# A minibinder for a UPF0149 family protein

The target is a UPF0149 family protein from Exercitatus varius.

Target sequence: MAEYSILNQKLKAAGITVSPTELHGFLTGLFAGGIRDRQKWHALLYQITNDNHAYPAELMEELDAMYADFRDKLRDSDAFKFQLLLPEEYKLDVRAEAVCDWANHFLLGVGLARPKISKKRGVIGDTIADLHQICQLGYDEDDDEAELLDSLEDIVAYLRGIAYLFHSHFKSVHEMD

Starting binder: MRIREFMRAMAEGDSPLFFFLYRYRTRVRYIREEVEDDEEVEEKEREAFRRFVSLLRRAAEEE

Predicted starting complex, target first:
């Protein structure tokens, strides 16, 4: 996937109401939680985001490329290049909403891969509780914008760390079947 | 909850996760203030992030 705005336009043209950020979070969550089989994550994508209808073939090629990209980055235990897919516009309202959307869809993906994730305790349980809070974050318009943007970067770094943690912690679902 | 309240709750919660995150972000801020070469900044930030992930993984394994 080369450009956020182009992918977003293609999704809208196909009647798909999720953003590139939401798709990236969802697919990353499926992968990090253990759903790594192409047919399985395609079926879940269609079920959750398109009423069980397949995506157009050209759009699916882009999503396959997106999936392969974050898969390779999360598997790379040395370069640590995985990044969230967020809108390029660096404004508080845009960034806060995108972080919430990513976290929400990441939780959805992990939850589909790990239905009992809500019962996890310890560090994993703590991160799940934090993810639920991140999904609901707002801010006071009177607060300093630069400080809030810096706090959002802390949260983005945390989300990156969680993706790496979950990927290493959870085994692939097919290995557990 | 508000972003500021969330950050405070994490800091007060006795969770090692905030400590690990705080160390990483503090290191990044230092690197960006003190290191002028962009390539060196990238490498040092990557090393800091690797340590952050390592601490998360270790904490999860020790439970």
């Amino acid at each position: 996937m080369a450009e956020y705005s182009i992918l977003n336009q293609k999704l809208k043209a196909a009647g798909i109401t999720v953003s590139p950020t939401e798709l990236h979070g969802f697919l990353t969550g499926l992968f990090a939680g253990g759903i790594r089989d192409r047919q399985k994550w395609h079926a879940l994508l269609y079920q959750i985001t398109n009423d069980n209808h397949a995506y157009p073939a050209e759009l699916m090629e882009e999503l396959d490329a997106m999936y392969a990209d974050f898969r390779d980055k999360l598997r790379d235990s040395d370069a640590f290049k995985f990044q969230l897919l967020l809108p390029e516009e660096y404004k508080l309202d845009v960034r806060a909403e995108a972080v919430c959307d990513w976290a929400n869809h990441f939780l959805l993906g992990v939850g589909l891969a790990r239905p009992k994730i809500s019962k996890k305790r310890g560090v994993i349980g703590d991160t799940i509780a934090d993810l639920h809070q991140i999904c609901q974050l707002g801010y006071d318009e009177d607060d300093d914008e630069a400080e809030l943007l810096d706090s959002l970067e802390d949260i983005v770094a945390y989300l990156r760390g969680i993706a790496y943690l979950f990927h290493s912690h959870f085994k692939s679902v097919h290995e557990m079947d | 909850m508000r972003i500021r309240e969330f950050m405070r709750a994490m800091a007060e919660g006795d969770s090692p996760l905030f400590f690990f995150l705080y160390r990483y972000r503090t290191r990044v801020r230092y690197i960006r203030e003190e290191v002028e070469d962009d390539e060196e900044v990238e490498e040092k930030e990557r090393e800091a992030f690797r340590r952050f992930v390592s601490l998360l993984r270790r904490a999860a394994e020790e439970e």

All structures and binding outcomes described here are predicted by computation rather than measured.

## The amino terminus and the helical faces

The first design, p.Met1Ser + p.Arg2Glu, scores far below the starting binder. Originally, Met1 rests on target Leu137 and Arg2 hydrogen-bonds to the backbone of target Tyr139. The variant has no reliable pose. A smaller nonpolar surface or a new negative charge near target Asp140 could be responsible.

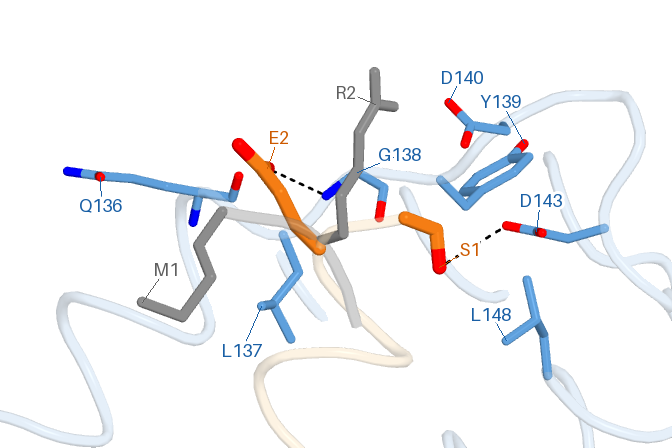
Edits p.Met1Ser + p.Arg2Glu near target Leu137 and Tyr139, with old side chains gray, new ones orange and target residues blue. The close-ups each come from a single predicted structure, whose polar contacts are dashed; the description keeps to bonds found in a majority of the models.

The pair p.Arg2Phe + p.Phe52His also scores far below the start. Besides replacing Arg2, it puts a smaller, more polar ring where binder Phe52 meets target Tyr158. The complex is too uncertain to show which edit matters.

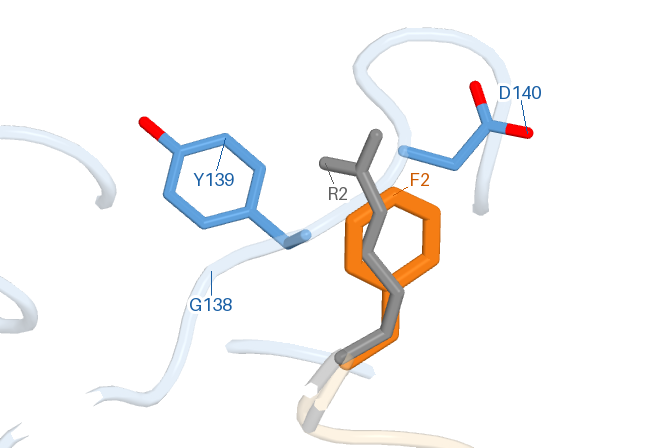
Edit p.Arg2Phe beside target Gly138, Tyr139 and Asp140.

With p.Phe6Ala + p.Arg25Asp, the design scores far below the start. Binder Phe6 normally covers target Ile134, Leu137 and Ile155, while Arg25 forms salt bridges with target Asp150 and Asp154. No dependable pose emerges, but alanine plausibly leaves a hydrophobic gap, and aspartate would face like charges.

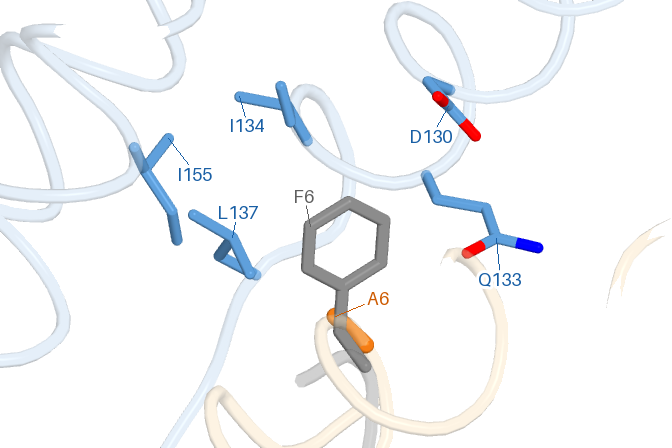
Edit p.Phe6Ala among target Ile134, Leu137 and Ile155.

Next, p.Phe6Trp + p.Leu56Pro + p.Glu63Gln scores far below the start, and its placement is unresolved. Binder Leu56 lies against target Gly161 and Leu165, and proline, lacking a backbone amide hydrogen, may disrupt the third helix there. Tryptophan could also crowd its site.

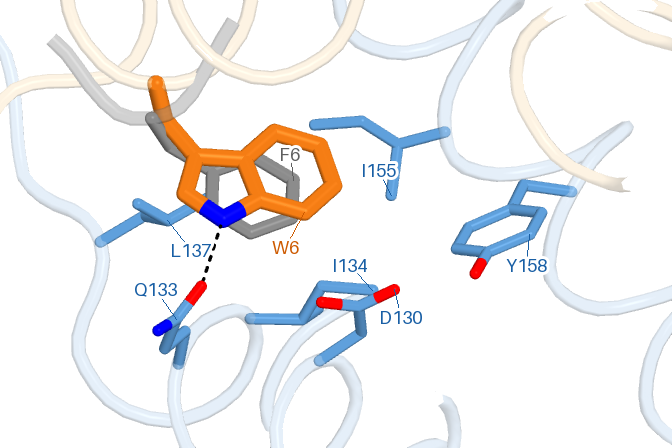
Edit p.Phe6Trp near target Ile134, Ile155 and Tyr158.

## The chain ends and the third helix

The design p.Arg2Lys + p.Glu63His scores level with the start, which remains the current lead. Lys2 lies against target Tyr139 and Asp140 without arginine's hydrogen bond. His63 only grazes target Gly122 and Val123, losing the bond to the Val123 backbone. Neither bond appears essential in this setting.

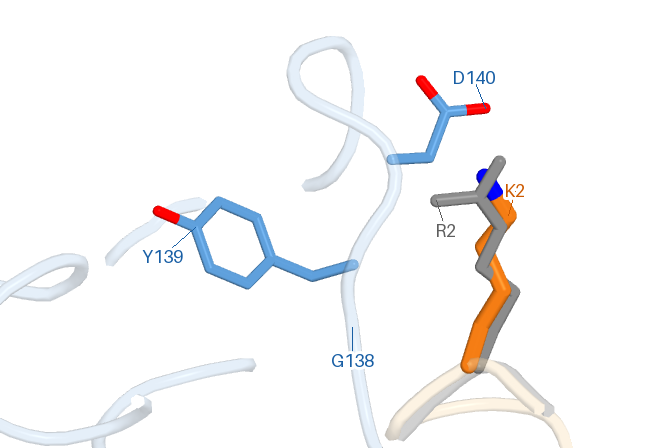
Edit p.Arg2Lys beside target Tyr139 and Asp140.

Combining p.Arg50Ala + p.Ala60Val gives a design that scores above the start and becomes the current lead. Ala50 gives up a salt bridge and hydrogen bond to target Asp78 but still touches target Phe80. Val60 reaches target Ile124 and Leu165 as well as Val123. Fuller coverage of this hydrophobic patch may outweigh the polar losses, although neither edit is tested alone.

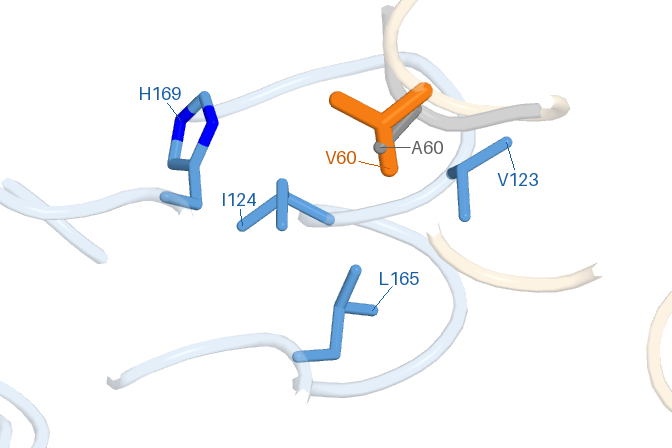
Edit p.Ala60Val among target Val123, Ile124 and Leu165.

On that background, p.Arg2Phe + p.Glu63Lys scores below the current lead. Phe2 lies along target Gly138 to Asp140, but Lys63 loses the hydrogen bond to target Val123 and most contact with that segment. Binder Arg4 also stops packing against target Asp143. The new ring apparently does not compensate.

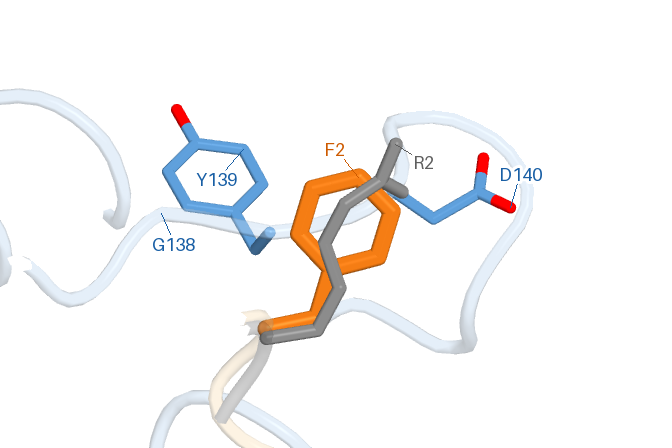
Edit p.Arg2Phe alongside target Gly138 to Asp140.

The set p.Glu42Arg + p.Arg58Glu + p.Glu63Asp scores far below the current lead. Binder positions 42 and 58 make no lasting target contact before or after, and Asp63 preserves glutamate's interactions. Elsewhere, Val60 gains target His169 and Arg4 loses packing against target Asp143. These small shifts do not explain so large a drop.

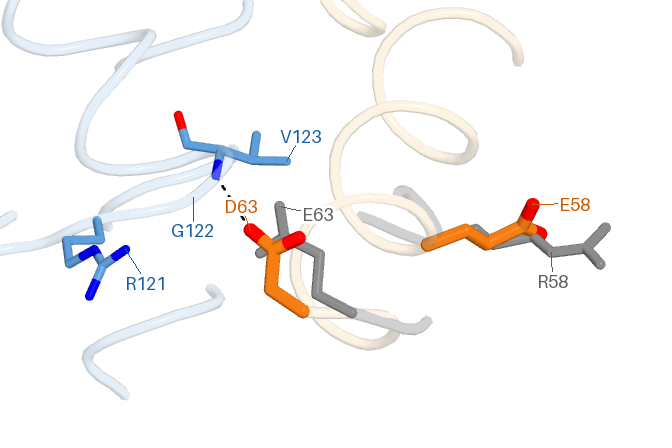
Edits p.Arg58Glu + p.Glu63Asp, with target Arg121, Gly122 and Val123.

## The second helix and the flanking contacts

The design p.Arg25Val + p.Val53Ala + p.Arg57Val scores far below the current lead and cannot be placed with confidence. It removes Arg25's salt bridges and Arg57's hydrogen bond to target Ser168, and shortens the side chain resting on target Phe80 and Tyr164. Any of these losses could contribute.

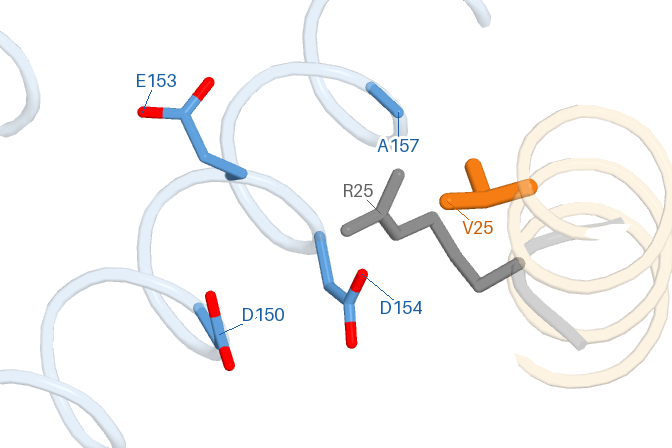
Edit p.Arg25Val near target Asp150, Glu153 and Asp154.

With p.Arg29Lys + p.Val53Ala + p.Glu63Asp, the binder again scores far below the current lead. Lys29 keeps a salt bridge to target Asp150 but not Asp154. Ala53 leaves target Phe80 and Tyr164 and merely brushes Ser77, while binder Asp63 leaves target Val123 for a faint contact with His169. Contacts along the second helix also change, suggesting that the binder sits differently, perhaps for want of valine's bulk at position 53.

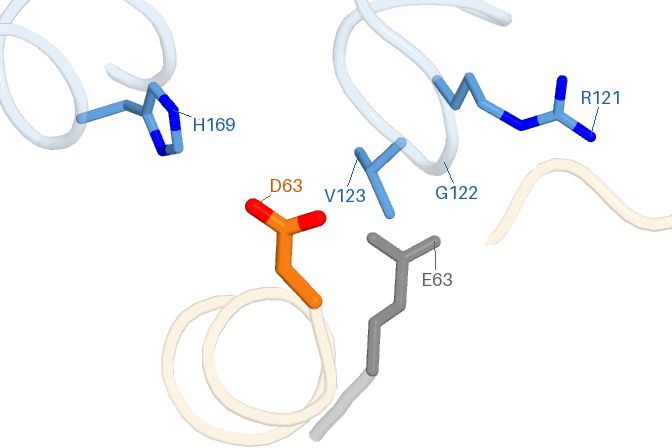
Edit p.Glu63Asp with target Gly122, Val123 and His169.

The pair p.Arg4Lys + p.Leu17Pro scores about the same as the current lead and is not kept. Lys4 preserves the salt bridge to target Asp143. Pro17 exchanges target Val123 for Asp126 and Thr127 while retaining Tyr158. It sits at the start of the second helix, where proline is generally easier to accommodate. Gains elsewhere, such as binder Phe6 reaching target Tyr158, may offset losses at binder Met10 and Leu21.

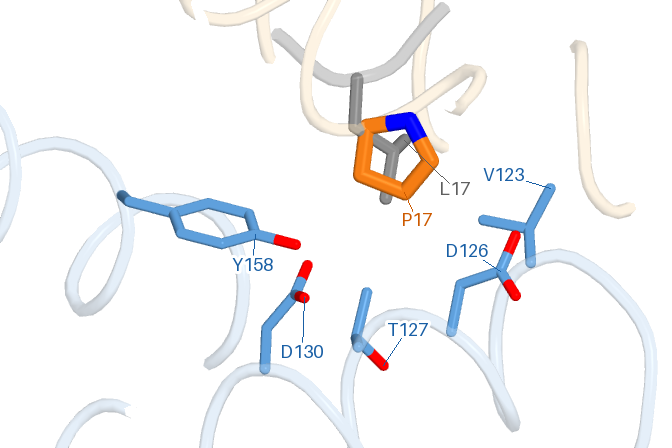
Edit p.Leu17Pro near target Asp126, Thr127 and Tyr158.

The combination p.Arg25Val + p.Arg57Val + p.Glu63Asp scores above the current lead and replaces it. Val25 touches target Asp154 without salt bridges, Val57 skims target Leu165 and Ser168, and Asp63 holds the hydrogen bond to target Val123. Binder Phe6, Phe18 and Phe49 gain target Tyr158, Asp130 and Gly161 respectively, while binder Met10 and Leu17 lose Tyr158.

The edited residues gain little themselves, so the benefit may come from this repacking. The same valines appeared earlier with p.Val53Ala, which casts suspicion on that alanine, though the two designs also differ at position 63.

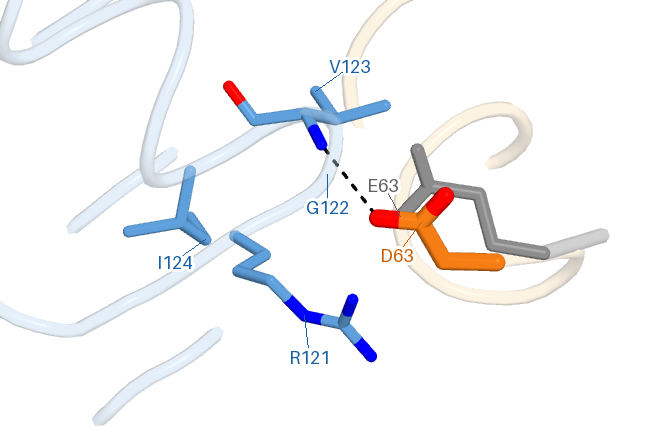
Edit p.Glu63Asp beside target Gly122, Val123 and Ile124.

Next, p.Arg46Glu + p.Asp63Gln scores far below the current lead. Binder Arg46 forms a salt bridge with target Asp78 and a hydrogen bond to its backbone, whereas Glu46 hardly reaches target Ala79 and Phe80. Gln63 stays against target Gly122 and Val123 but loses its hydrogen bond. Repulsion from Asp78 is a plausible cause, although the loss at position 63 may add to it.

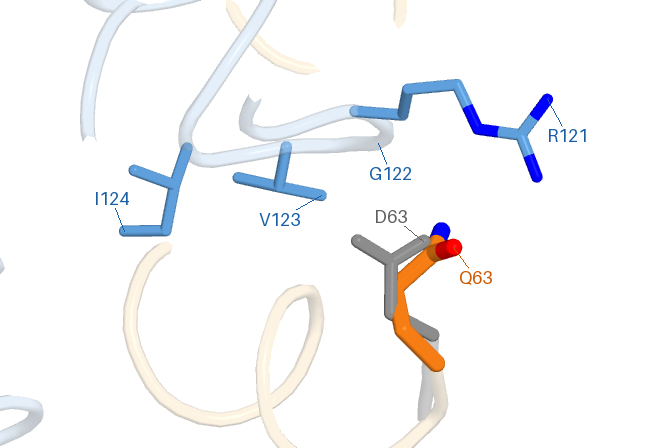
Edit p.Asp63Gln beside target Gly122 and Val123.

Applied to the current lead, p.Arg4Lys + p.Leu17Pro now scores above it and is carried forward. Lys4 again maintains the salt bridge to target Asp143. In this background Leu17 no longer touches target Tyr158, and Pro17 restores that contact while keeping target Asp126 and Thr127. This may be why a previously neutral pair helps: the value of an edit depends on the packing around it.

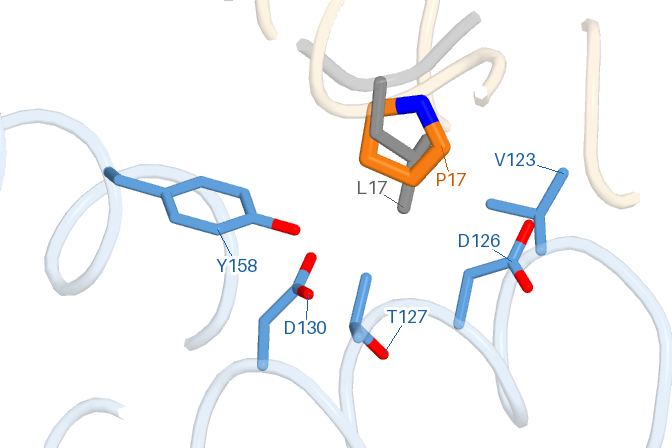
Edit p.Leu17Pro among target Val123, Asp126, Thr127 and Tyr158.

## The hydrophobic patches

The design p.Arg2Tyr + p.Ile3Val scores below the current lead. Tyr2 spreads along target Gly138 to Asp140 but lacks arginine's hydrogen bond to the Tyr139 backbone. Val3 keeps the backbone pairing with target Gly138, yet loses isoleucine's contacts with target Tyr139 and Leu152. One carbon smaller, valine probably fills this site less well.

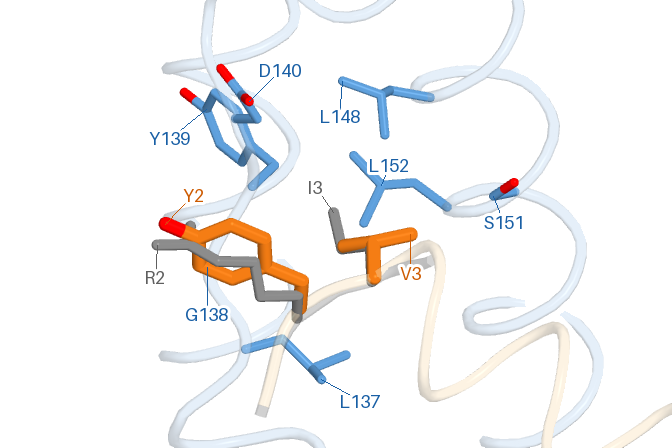
Edits p.Arg2Tyr + p.Ile3Val near target Gly138, Tyr139, Leu148 and Leu152.

With p.Phe6Leu + p.Leu21Ile, the design scores on a par with the current lead, which stays in place. Leu6 retains only target Ile155 from the ring's broad footprint. Ile21 adds target Ala157, and binder Met10 and Phe18 gain target Tyr158. These gains may compensate, so an aromatic ring at position 6 does not seem obligatory.

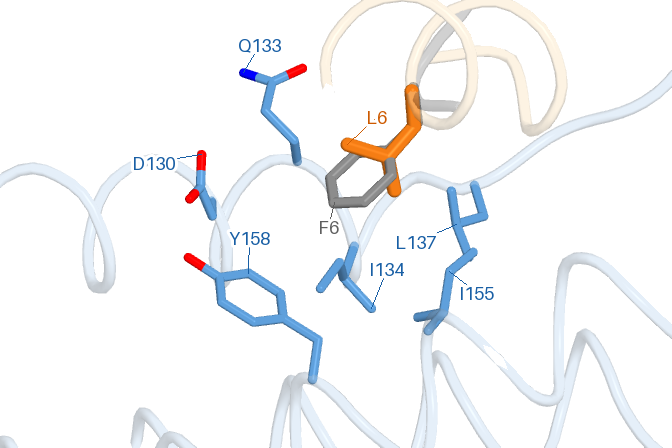
Edit p.Phe6Leu near target Ile134, Leu137, Ile155 and Tyr158.

The pair p.Ser15Tyr + p.Phe49Leu scores far below the current lead and yields no trustworthy pose. Binder Phe49 spans target Phe80, Arg160, Gly161 and Tyr164, a surface that leucine may cover poorly. Ser15 only brushes target Asp126, but a bulky tyrosine in that binder loop could also interfere.

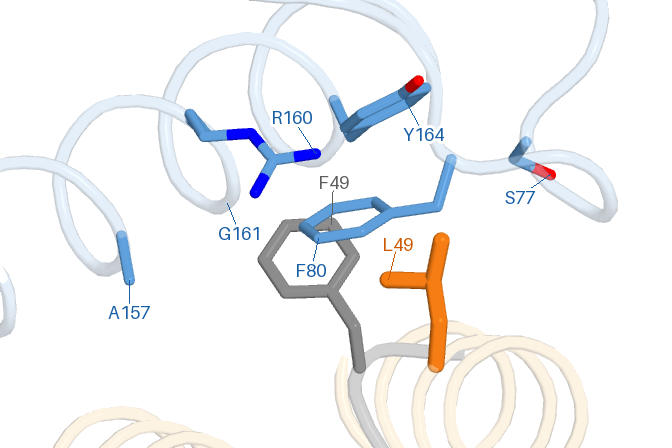
Edit p.Phe49Leu among target Phe80, Arg160, Gly161 and Tyr164.

The design p.Pro17Ala + p.Val53Ala likewise scores far below the current lead, with its position on the target uncertain. It trims both the proline against target Tyr158 and the valine against target Phe80 and Tyr164. Every design containing Ala53 fares badly, suggesting a need for valine's bulk, although that edit never appears alone.

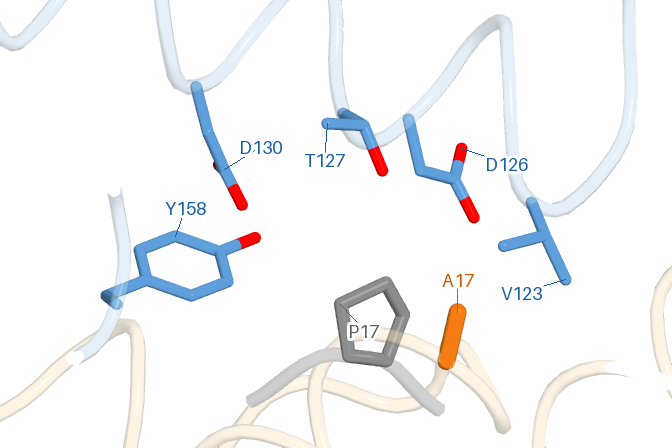
Edit p.Pro17Ala near target Asp126, Thr127 and Tyr158.

## The whole interface

The best design carries p.Arg4Lys + p.Leu17Pro + p.Arg25Val + p.Arg50Ala + p.Arg57Val + p.Ala60Val + p.Glu63Asp. It scores far above the start, and its interface is predicted with confidence.

Final binder: MRIKEFMRAMAEGDSPPFFFLYRYVTRVRYIREEVEDDEEVEEKEREAFARFVSLLVRAVEED

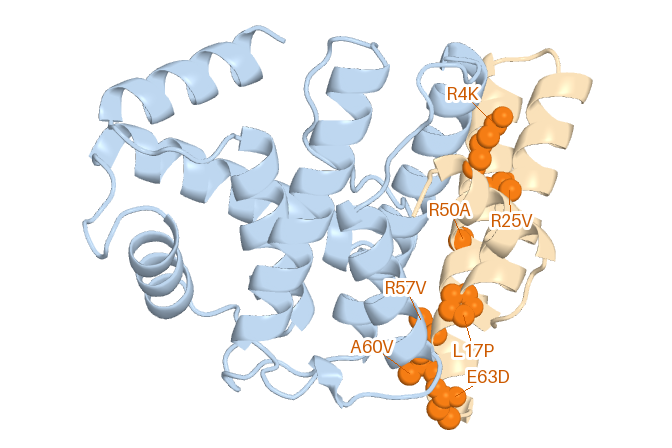
The final complex, with the target pale blue, the binder pale orange and side chains that differ from the start as orange spheres.

The predictions favor a broad hydrophobic face with polar contacts at its edges. On the binder's first helix, Ile3, Phe6 and Met7 cover the region around target Leu137, Leu152 and Ile155, with leucine tolerated at position 6 alongside Ile21. Binder Pro17, Leu21 and Phe52 gather around target Tyr158. Along the third helix, aromatic Phe49 and branched Val53 meet target Phe80 and Tyr164, while the binder's aliphatic Leu56, Val57 and Val60 cover target Leu165.

At the edges, the predictions favor backbone pairing with target Gly138, positive side chains at binder positions 4 and 46 facing target Asp143 and Asp78, and an acidic residue at position 63 that hydrogen-bonds to the target Val123 backbone. The binder's arginines at 25, 50 and 57 can give way to small nonpolar residues.

Because the edits come in groups, what to avoid is an inference: acidic residues at binder positions 2, 25 and 46, alanine at 6 or 53, smaller side chains at 3 or 49, and proline within the third helix.